# Side-chain swaps in a nanobody against a LuxR-type domain

The target is an actinomycete protein containing a LuxR-type helix-turn-helix domain, a fold commonly used to bind DNA. The starting binder, a nanobody, sits on a largely helical stretch of it and the adjoining loop.

Target sequence: MLSGEAGLSPKIQSRLLERFTEPVRPVPQPSEEAPDGLTARELEVLRRVAEGQSNPEIAGMLHVSTATVKTHINNLFAKAGLRDRAQAIHYAYRHGLAQPPGRPIT

Starting nanobody: QVQLQESGGGLVQAGGSLRLSCVASGRISSDDNMVWFRQAPGKERKFVAAITSGGTHYAESVKGRFTISRDNAKNTVHLQMNSLKPEDTAVYYCHSQNWDYGYGYWGKGTQVTVSS

This is the structural model for those sequences.
Amino acid sequence: MLSGEAGLSPKIQSRLLERFTEPVRPVPQPSEEAPDGLTARELEVLRRVAEGQSNPEIAGMLHVSTATVKTHINNLFAKAGLRDRAQAIHYAYRHGLAQPPGRPIT
Amino acid sequence: QVQLQESGGGLVQAGGSLRLSCVASGRISSDDNMVWFRQAPGKERKFVAAITSGGTHYAESVKGRFTISRDNAKNTVHLQMNSLKPEDTAVYYCHSQNWDYGYGYWGKGTQVTVSS
């Protein structure tokens, strides 16, 4: 059983590992490019929104104010064209920025 | 119940300029995000520029060439597009949203075609 992953991101990650594992893989990175020009901080906030964290929870985890979190959400929602959290969750899953449990593999 | 209508699209030669306008039929709060997106044939709709409470934001491919502005007195948002390239050819959509209240509206789009 291999414990190594395919190095970088083989989309395969979910993929070649096929072999198991599962795996743990690096934080999903559309590392070649952020969709819609989201900044690194905006991506982090988006991932946490997709995990179901509230604004205060995100603020605590990132050591910023809730006003700052709202600013990040405001900017990323504008850039990604999202009007609410449900759309943000869907966007994150479609772009590989978060992994929902139980989603179909193909 | 806001309706958005874009205008100002058309055919222009590479290197030229166009100014798009987006007029809202209802009141747009100064707190609403105003955004321009574009969609080239066969491609996904992509972000172009936004005005939010955090300021103005631009896609990397248009920085320095495009300028978004808003005229609250006329319920209008503009996109000044300079130094146009054939790659800018797309339908441009105006989008208004406020995530705190969970609403968003899309216009019907205006075609921009940049010929070489």

Numbering runs sequentially along each chain, without an antibody scheme. All structures and binding outcomes here are computed predictions, not measurements. Each design makes swaps in the reference, meaning the best nanobody so far, and is compared with it.

## 1. D100Q and G104D

In CDR3, D100 forms a salt bridge with target K70, while G104 grazes target R83. When D100Q and G104D are introduced, predicted binding improves, and this design becomes the reference.

Q100 only brushes K70, but D104 lies against R83 and forms a salt bridge with it. Binder H95 also gains contact with target G81. The new charge pair plausibly outweighs the old one, although the swaps are not separated here.

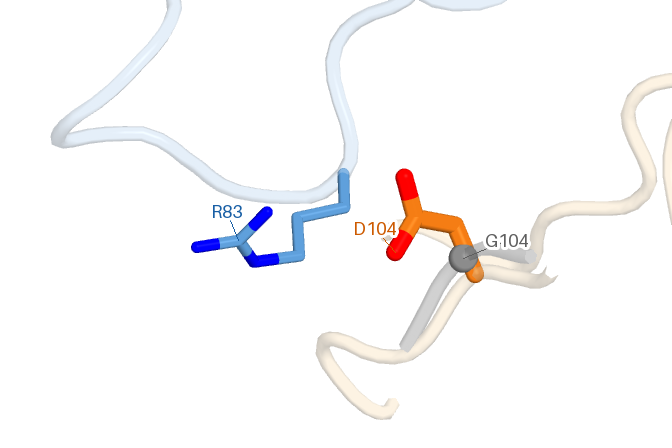
G104D beside target R83, with the old side chain in gray, the new one in orange and target residues in blue. Dashes in these pictures mark polar contacts in a single prediction; the text goes by what most predictions agree on, which may be fewer bonds.

## 2. H57Y

H57, in CDR2, rests against target N75 and K79. The H57Y variant shows sharply reduced predicted binding and is set aside.

Tyrosine keeps the N75 contact but loses K79, and binder S53 loses its hydrogen bond to target N74. The longer ring may unsettle the way CDR2 meets the helix.

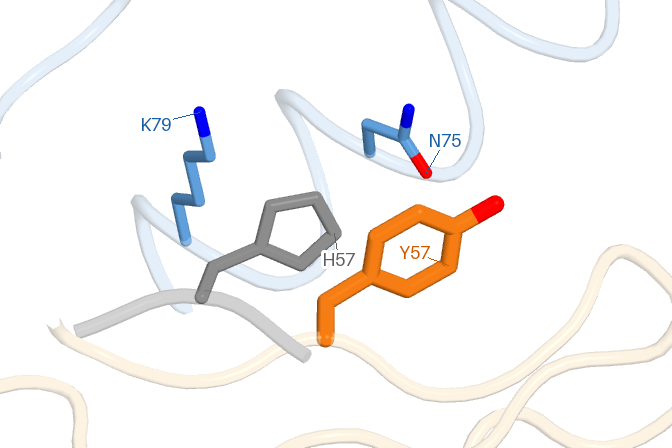
H57Y with target N75 and K79.

## 3. G54H and D104W

G54, in CDR2, lightly touches target N75, and D104 pairs with target R83. If G54H and D104W are introduced, binding is expected to weaken greatly, so neither is kept.

The model finds no reliable placement for this nanobody. Tryptophan cannot form the salt bridge, and histidine adds bulk beside the helix, so either could be responsible.

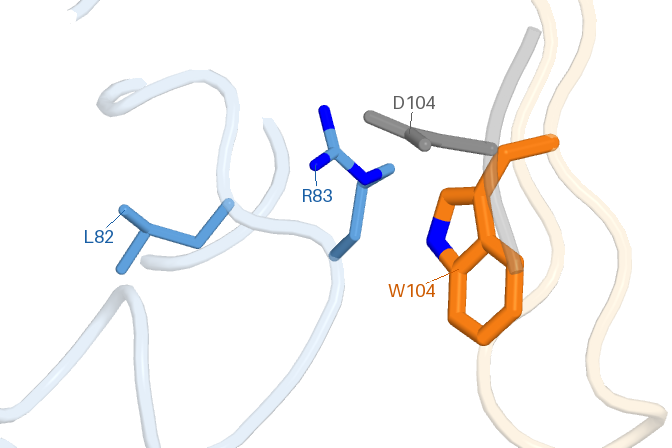
D104W with target L82 and R83.

## 4. V35S and W99F

V35, in CDR1, contacts target A78. W99, in CDR3, spreads over target K70, I73, N74 and F77 and hydrogen-bonds to N74. With V35S and W99F in place, predicted binding declines steeply, and the reference stands.

No dependable complex emerges. Both swaps shrink a side chain, and phenylalanine lacks the indole NH, so lost surface contact and hydrogen bonding are plausible causes.

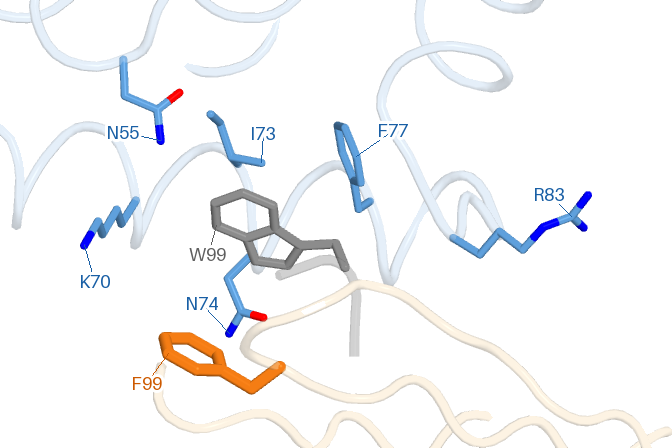
W99F overlaid on the reference pose, with target residues including K70, I73, N74 and F77.

## 5. N33H

N33, in CDR1, hydrogen-bonds to both the backbone and side chain of target N74 and touches target A78. The N33H variant shows much weaker predicted binding and is discarded.

This swap alone leaves the binding orientation uncertain. Histidine can also donate and accept hydrogen bonds, but its ring probably cannot reproduce the geometry of the compact amide.

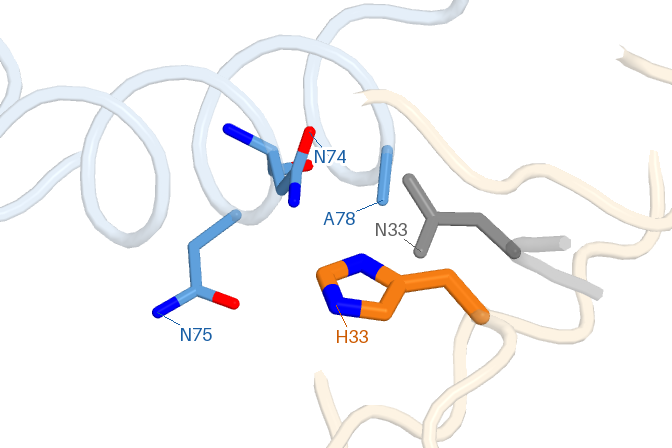
N33H with target N74, N75 and A78.

## 6. T52H

T52, in CDR2, sits against target N75 and hydrogen-bonds to it. If T52H is introduced, binding is predicted to fall far below that of the reference, which is retained.

The nanobody cannot be placed with confidence. Threonine holds its hydroxyl close to the backbone, and an imidazole probably needs more room than the helix allows.

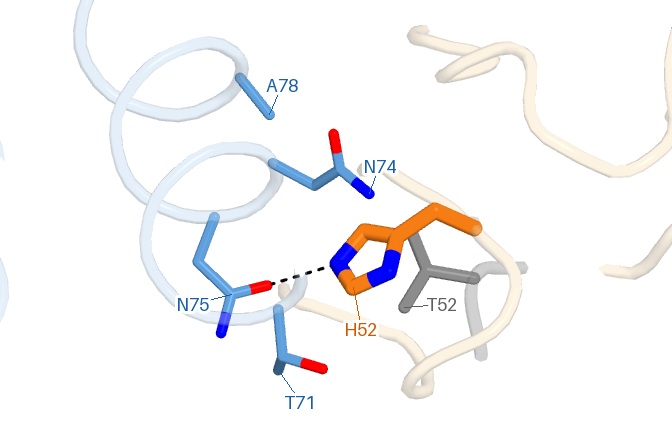
T52H with target T71, N74, N75 and A78.

## 7. Y103G

Y103, in CDR3, makes only glancing contact with target R83. When Y103G is introduced, predicted binding declines, and the tyrosine stays.

Glycine makes no lasting contact, and the nanobody shifts: its Q97 gains a hydrogen bond to the backbone of target A78, while its H95 leaves target G81. Tyrosine may help shape CDR3, which a flexible glycine would do poorly.

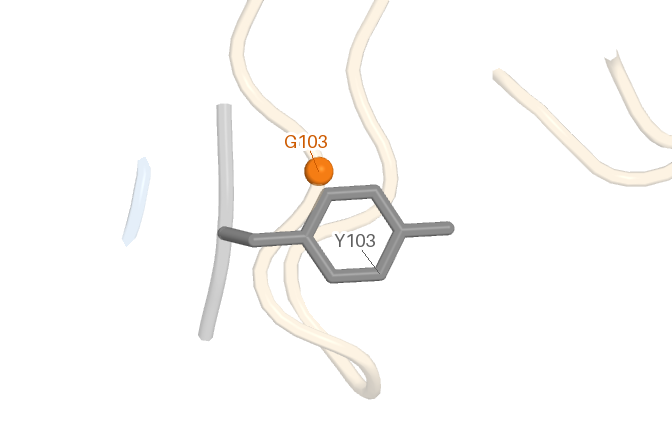
Y103G, with no target residue near enough to be drawn.

## 8. N33Y and W99R

N33 and W99 both hydrogen-bond to target N74, with N33 also touching target A78 and W99 covering target K70, I73 and F77. The N33Y and W99R variant shows greatly reduced predicted binding and is not carried forward.

No convincing pose is found. Tyrosine may crowd position 33, as histidine seems to, while arginine brings positive charge toward K70 and a partly nonpolar surface. Their separate effects are unknown.

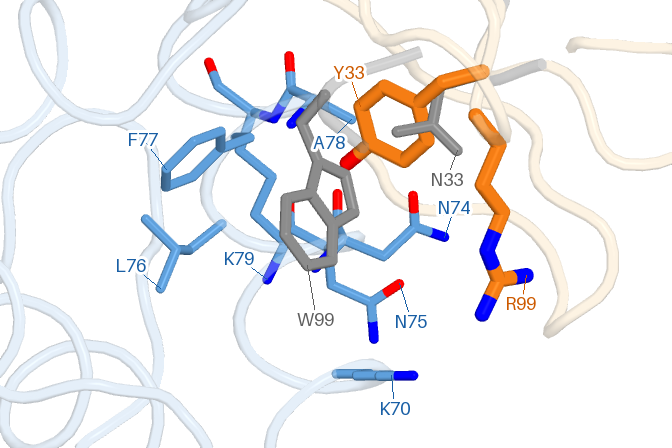
W99R and N33Y overlaid on the reference pose, with target residues including K70, N74, F77 and A78.

## 9. G54D

G54 has no side chain and only skims target N75. If G54D is introduced, binding is expected to improve, making this design the new reference.

D54 rests against target T71 and hydrogen-bonds to N75. A short carboxylate appears well suited to accept a bond from the asparagine amide. Framework E44 also gains a salt bridge with target R94, so part of the benefit may arise away from the swap.

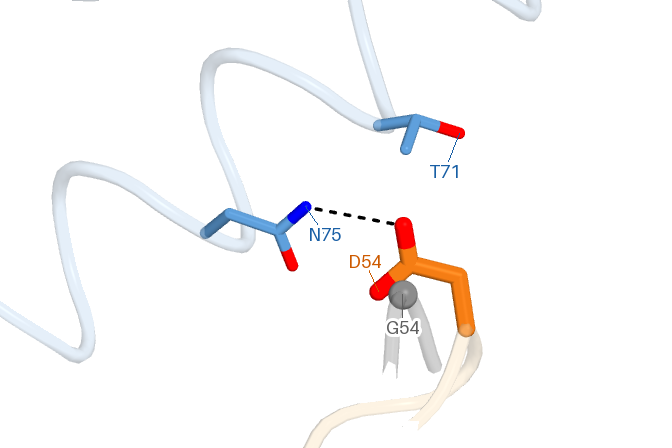
G54D with target T71 and N75.

## 10. Q97G and Y103N

Q97, in CDR3, hydrogen-bonds to the backbone of target F77 and L82, while Y103 grazes target R83. When Q97G and Y103N are introduced, predicted binding declines, leaving the reference unchanged.

N103 still brushes R83, but G97 has no persistent contact. The binder also loses hydrogen bonds from N33 to the target's N74 backbone and from H57 to target N75, along with the contact between H95 and target G81. Removing the amide may loosen the whole interface, though losing the tyrosine could contribute.

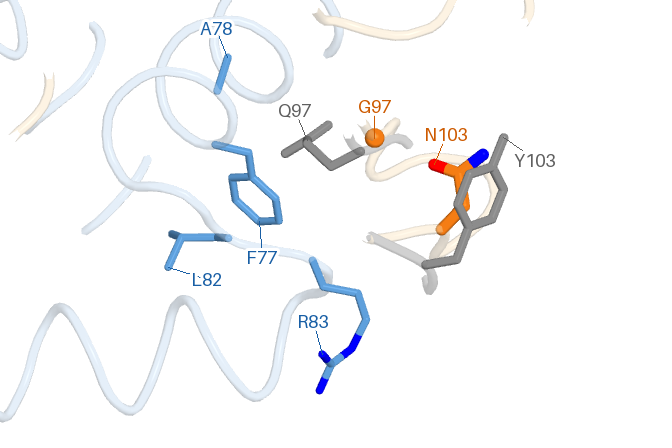
Q97G and Y103N with target F77, A78, L82 and R83.

## 11. A50G, N98H, W99F and G102V

Three of these positions make faint contacts: A50 with target A78, N98 with target R83, and G102 with target R83 and D84. W99 lies on target I73, N74 and F77, hydrogen-bonding to N74. The variant with A50G, N98H, W99F and G102V shows far weaker predicted binding and is dropped.

G50 and H98 make no stable contacts, whereas V102 settles against R83 and D84. F99 keeps I73 and F77 but loses N74. That loss is a plausible cause, though no swap is isolated.

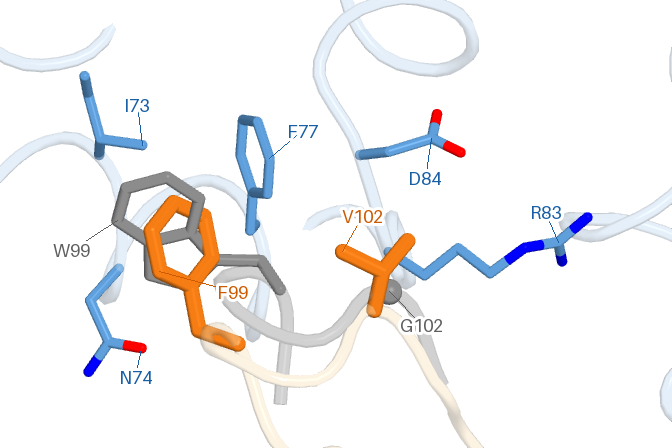
W99F and G102V with target I73, N74, F77, R83 and D84, the earlier binder overlaid on the new pose.

## 12. D104N

D104 lies against target R83 and forms a salt bridge with it. If D104N is introduced, binding is predicted to weaken greatly, so the aspartate is kept.

N104 still touches R83, but the salt bridge disappears, as does the contact between binder H95 and target G81. Because asparagine is nearly the same size as aspartate, the result points to charge as the important property.

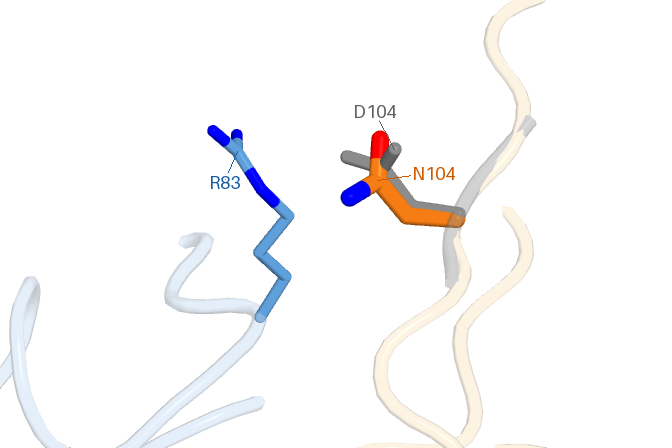
D104N with target R83, the earlier binder overlaid on the new pose.

## 13. D54L and Q100D

D54 contacts target T71 and hydrogen-bonds to target N75, while Q100 just reaches target K70. When D54L and Q100D are introduced, predicted binding drops sharply, and the reference holds.

The model cannot settle on a complex. Since the starting nanobody accommodates D100, suspicion falls on leucine, whose nonpolar side chain cannot hydrogen-bond to N75, but this remains an inference.

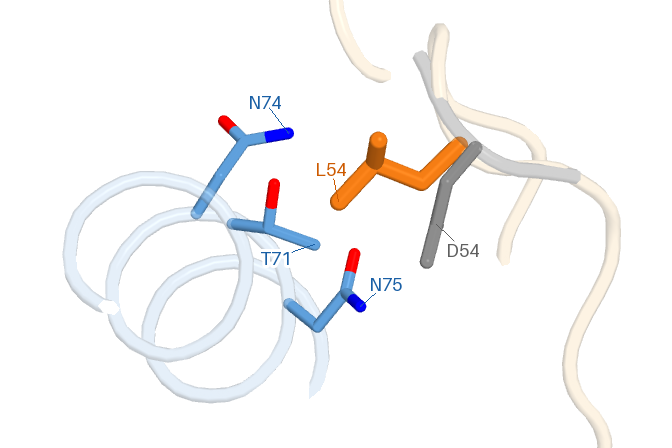
D54L overlaid on the reference pose, with target T71, N74 and N75.

## 14. Q97H, W99R, G102R and Y103H

Q97 bonds to the backbone of target F77 and L82, and W99 engages target I73, N74 and F77. G102 and Y103 skim target R83, with G102 also near target D84. The variant with Q97H, W99R, G102R and Y103H shows greatly reduced predicted binding and is set aside.

Its placement is unresolved. The swaps replace the main hydrogen-bonding groups of CDR3 and add positive charge near the target's K70 and R83, either of which could be costly.

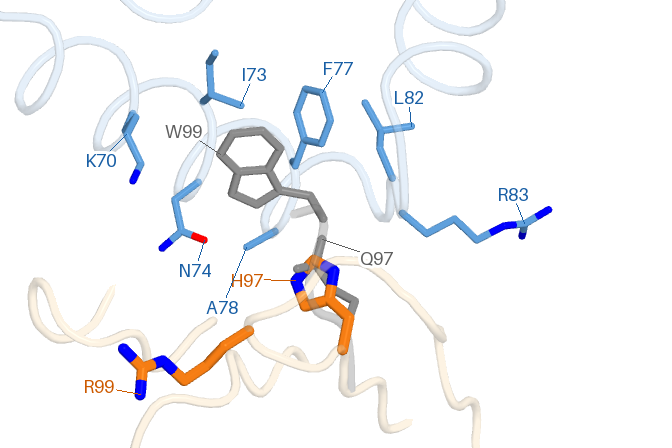
W99R and Q97H overlaid on the reference pose, with target residues including I73, N74, F77 and L82.

## 15. V35I and Q97I

V35 rests on target A78, and Q97 hydrogen-bonds to the backbone of target F77 and L82. If V35I and Q97I are introduced, binding is expected to be much weaker, so both are left behind.

No trustworthy pose results. Isoleucine at 97 offers no side-chain partner for the target's backbone, and the added bulk at 35 may crowd A78.

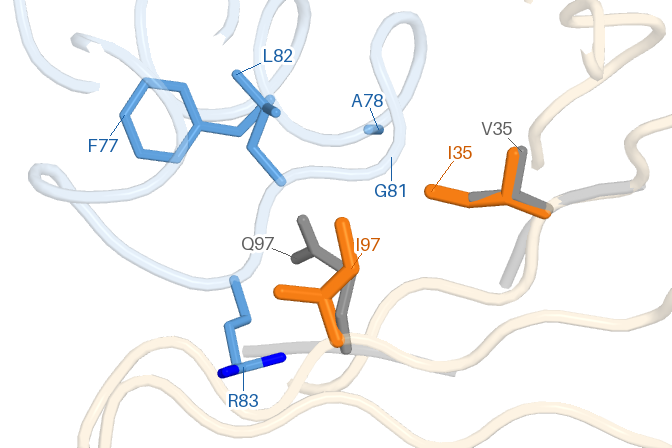
Q97I and V35I overlaid on the reference pose, with target residues including F77, A78 and L82.

## 16. M34L, V35T, Q97N and G102S

M34, in CDR1, has no regular target contact, and V35 rests on target A78. Q97 bonds to the backbone of target F77 and L82, while G102 grazes target R83 and D84. When M34L, V35T, Q97N and G102S are introduced, predicted binding improves, and this design becomes the reference.

N97 preserves the backbone bonds with a shorter amide. L34 stays out of contact, T35 touches A78 more lightly, and S102 still skims R83 and D84. Binder H57 loses its hydrogen bond to target N75. These contacts do not explain the gain, and no single swap can be credited.

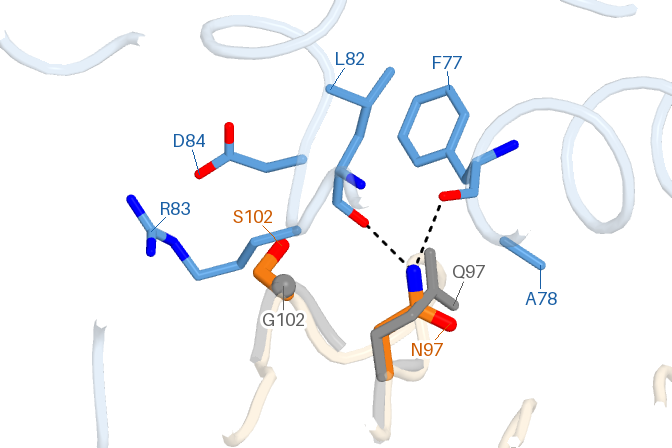
Q97N and G102S with target F77, A78, L82, R83 and D84, the earlier binder overlaid on the new pose.

## The resulting nanobody

Design 16 is the best overall, with a confidently modelled interface and far better predicted binding than the start. It carries M34L, V35T, G54D, Q97N, D100Q, G102S and G104D.

Final nanobody: QVQLQESGGGLVQAGGSLRLSCVASGRISSDDNLTWFRQAPGKERKFVAAITSDGTHYAESVKGRFTISRDNAKNTVHLQMNSLKPEDTAVYYCHSNNWQYSYDYWGKGTQVTVSS

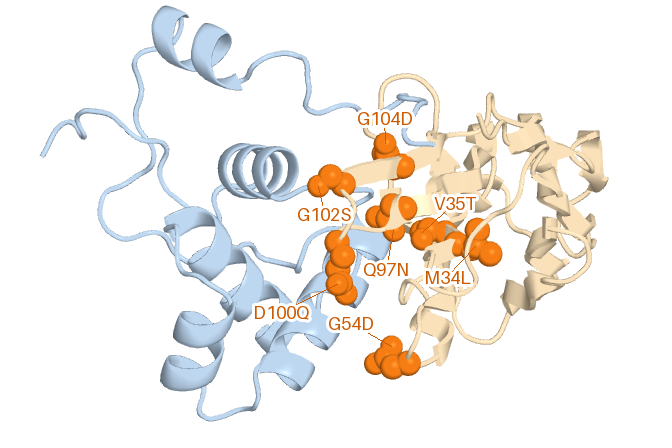
The final complex, with the target in pale blue, the binder in pale orange and side chains that differ from the start as orange spheres.

## What the target wants from a binder

Along the target's helix, the predictions favor compact polar side chains: binder N33 for target N74, and binder T52 and D54 for target N75. They favor a negative charge at 104 opposite target R83, and single swaps support all four choices.

Combined swaps suggest, less firmly, an amide at 97 for the backbone of target F77 and L82, and tryptophan at 99 over target K70, I73, N74 and F77. Position 35 accommodates valine or the similarly sized threonine. The framework completes the modelled interface, with F37 against target K79, A80 and G81, F47 against target D36 and K79, and E44 paired with target R94, although none of these is varied.

The predictions argue against rings at 33 and 52, tyrosine in place of H57, glycine at 103 and a neutral residue at 104. More tentatively, they disfavor bulky residues at 54, replacing W99, and giving up the amide at 97.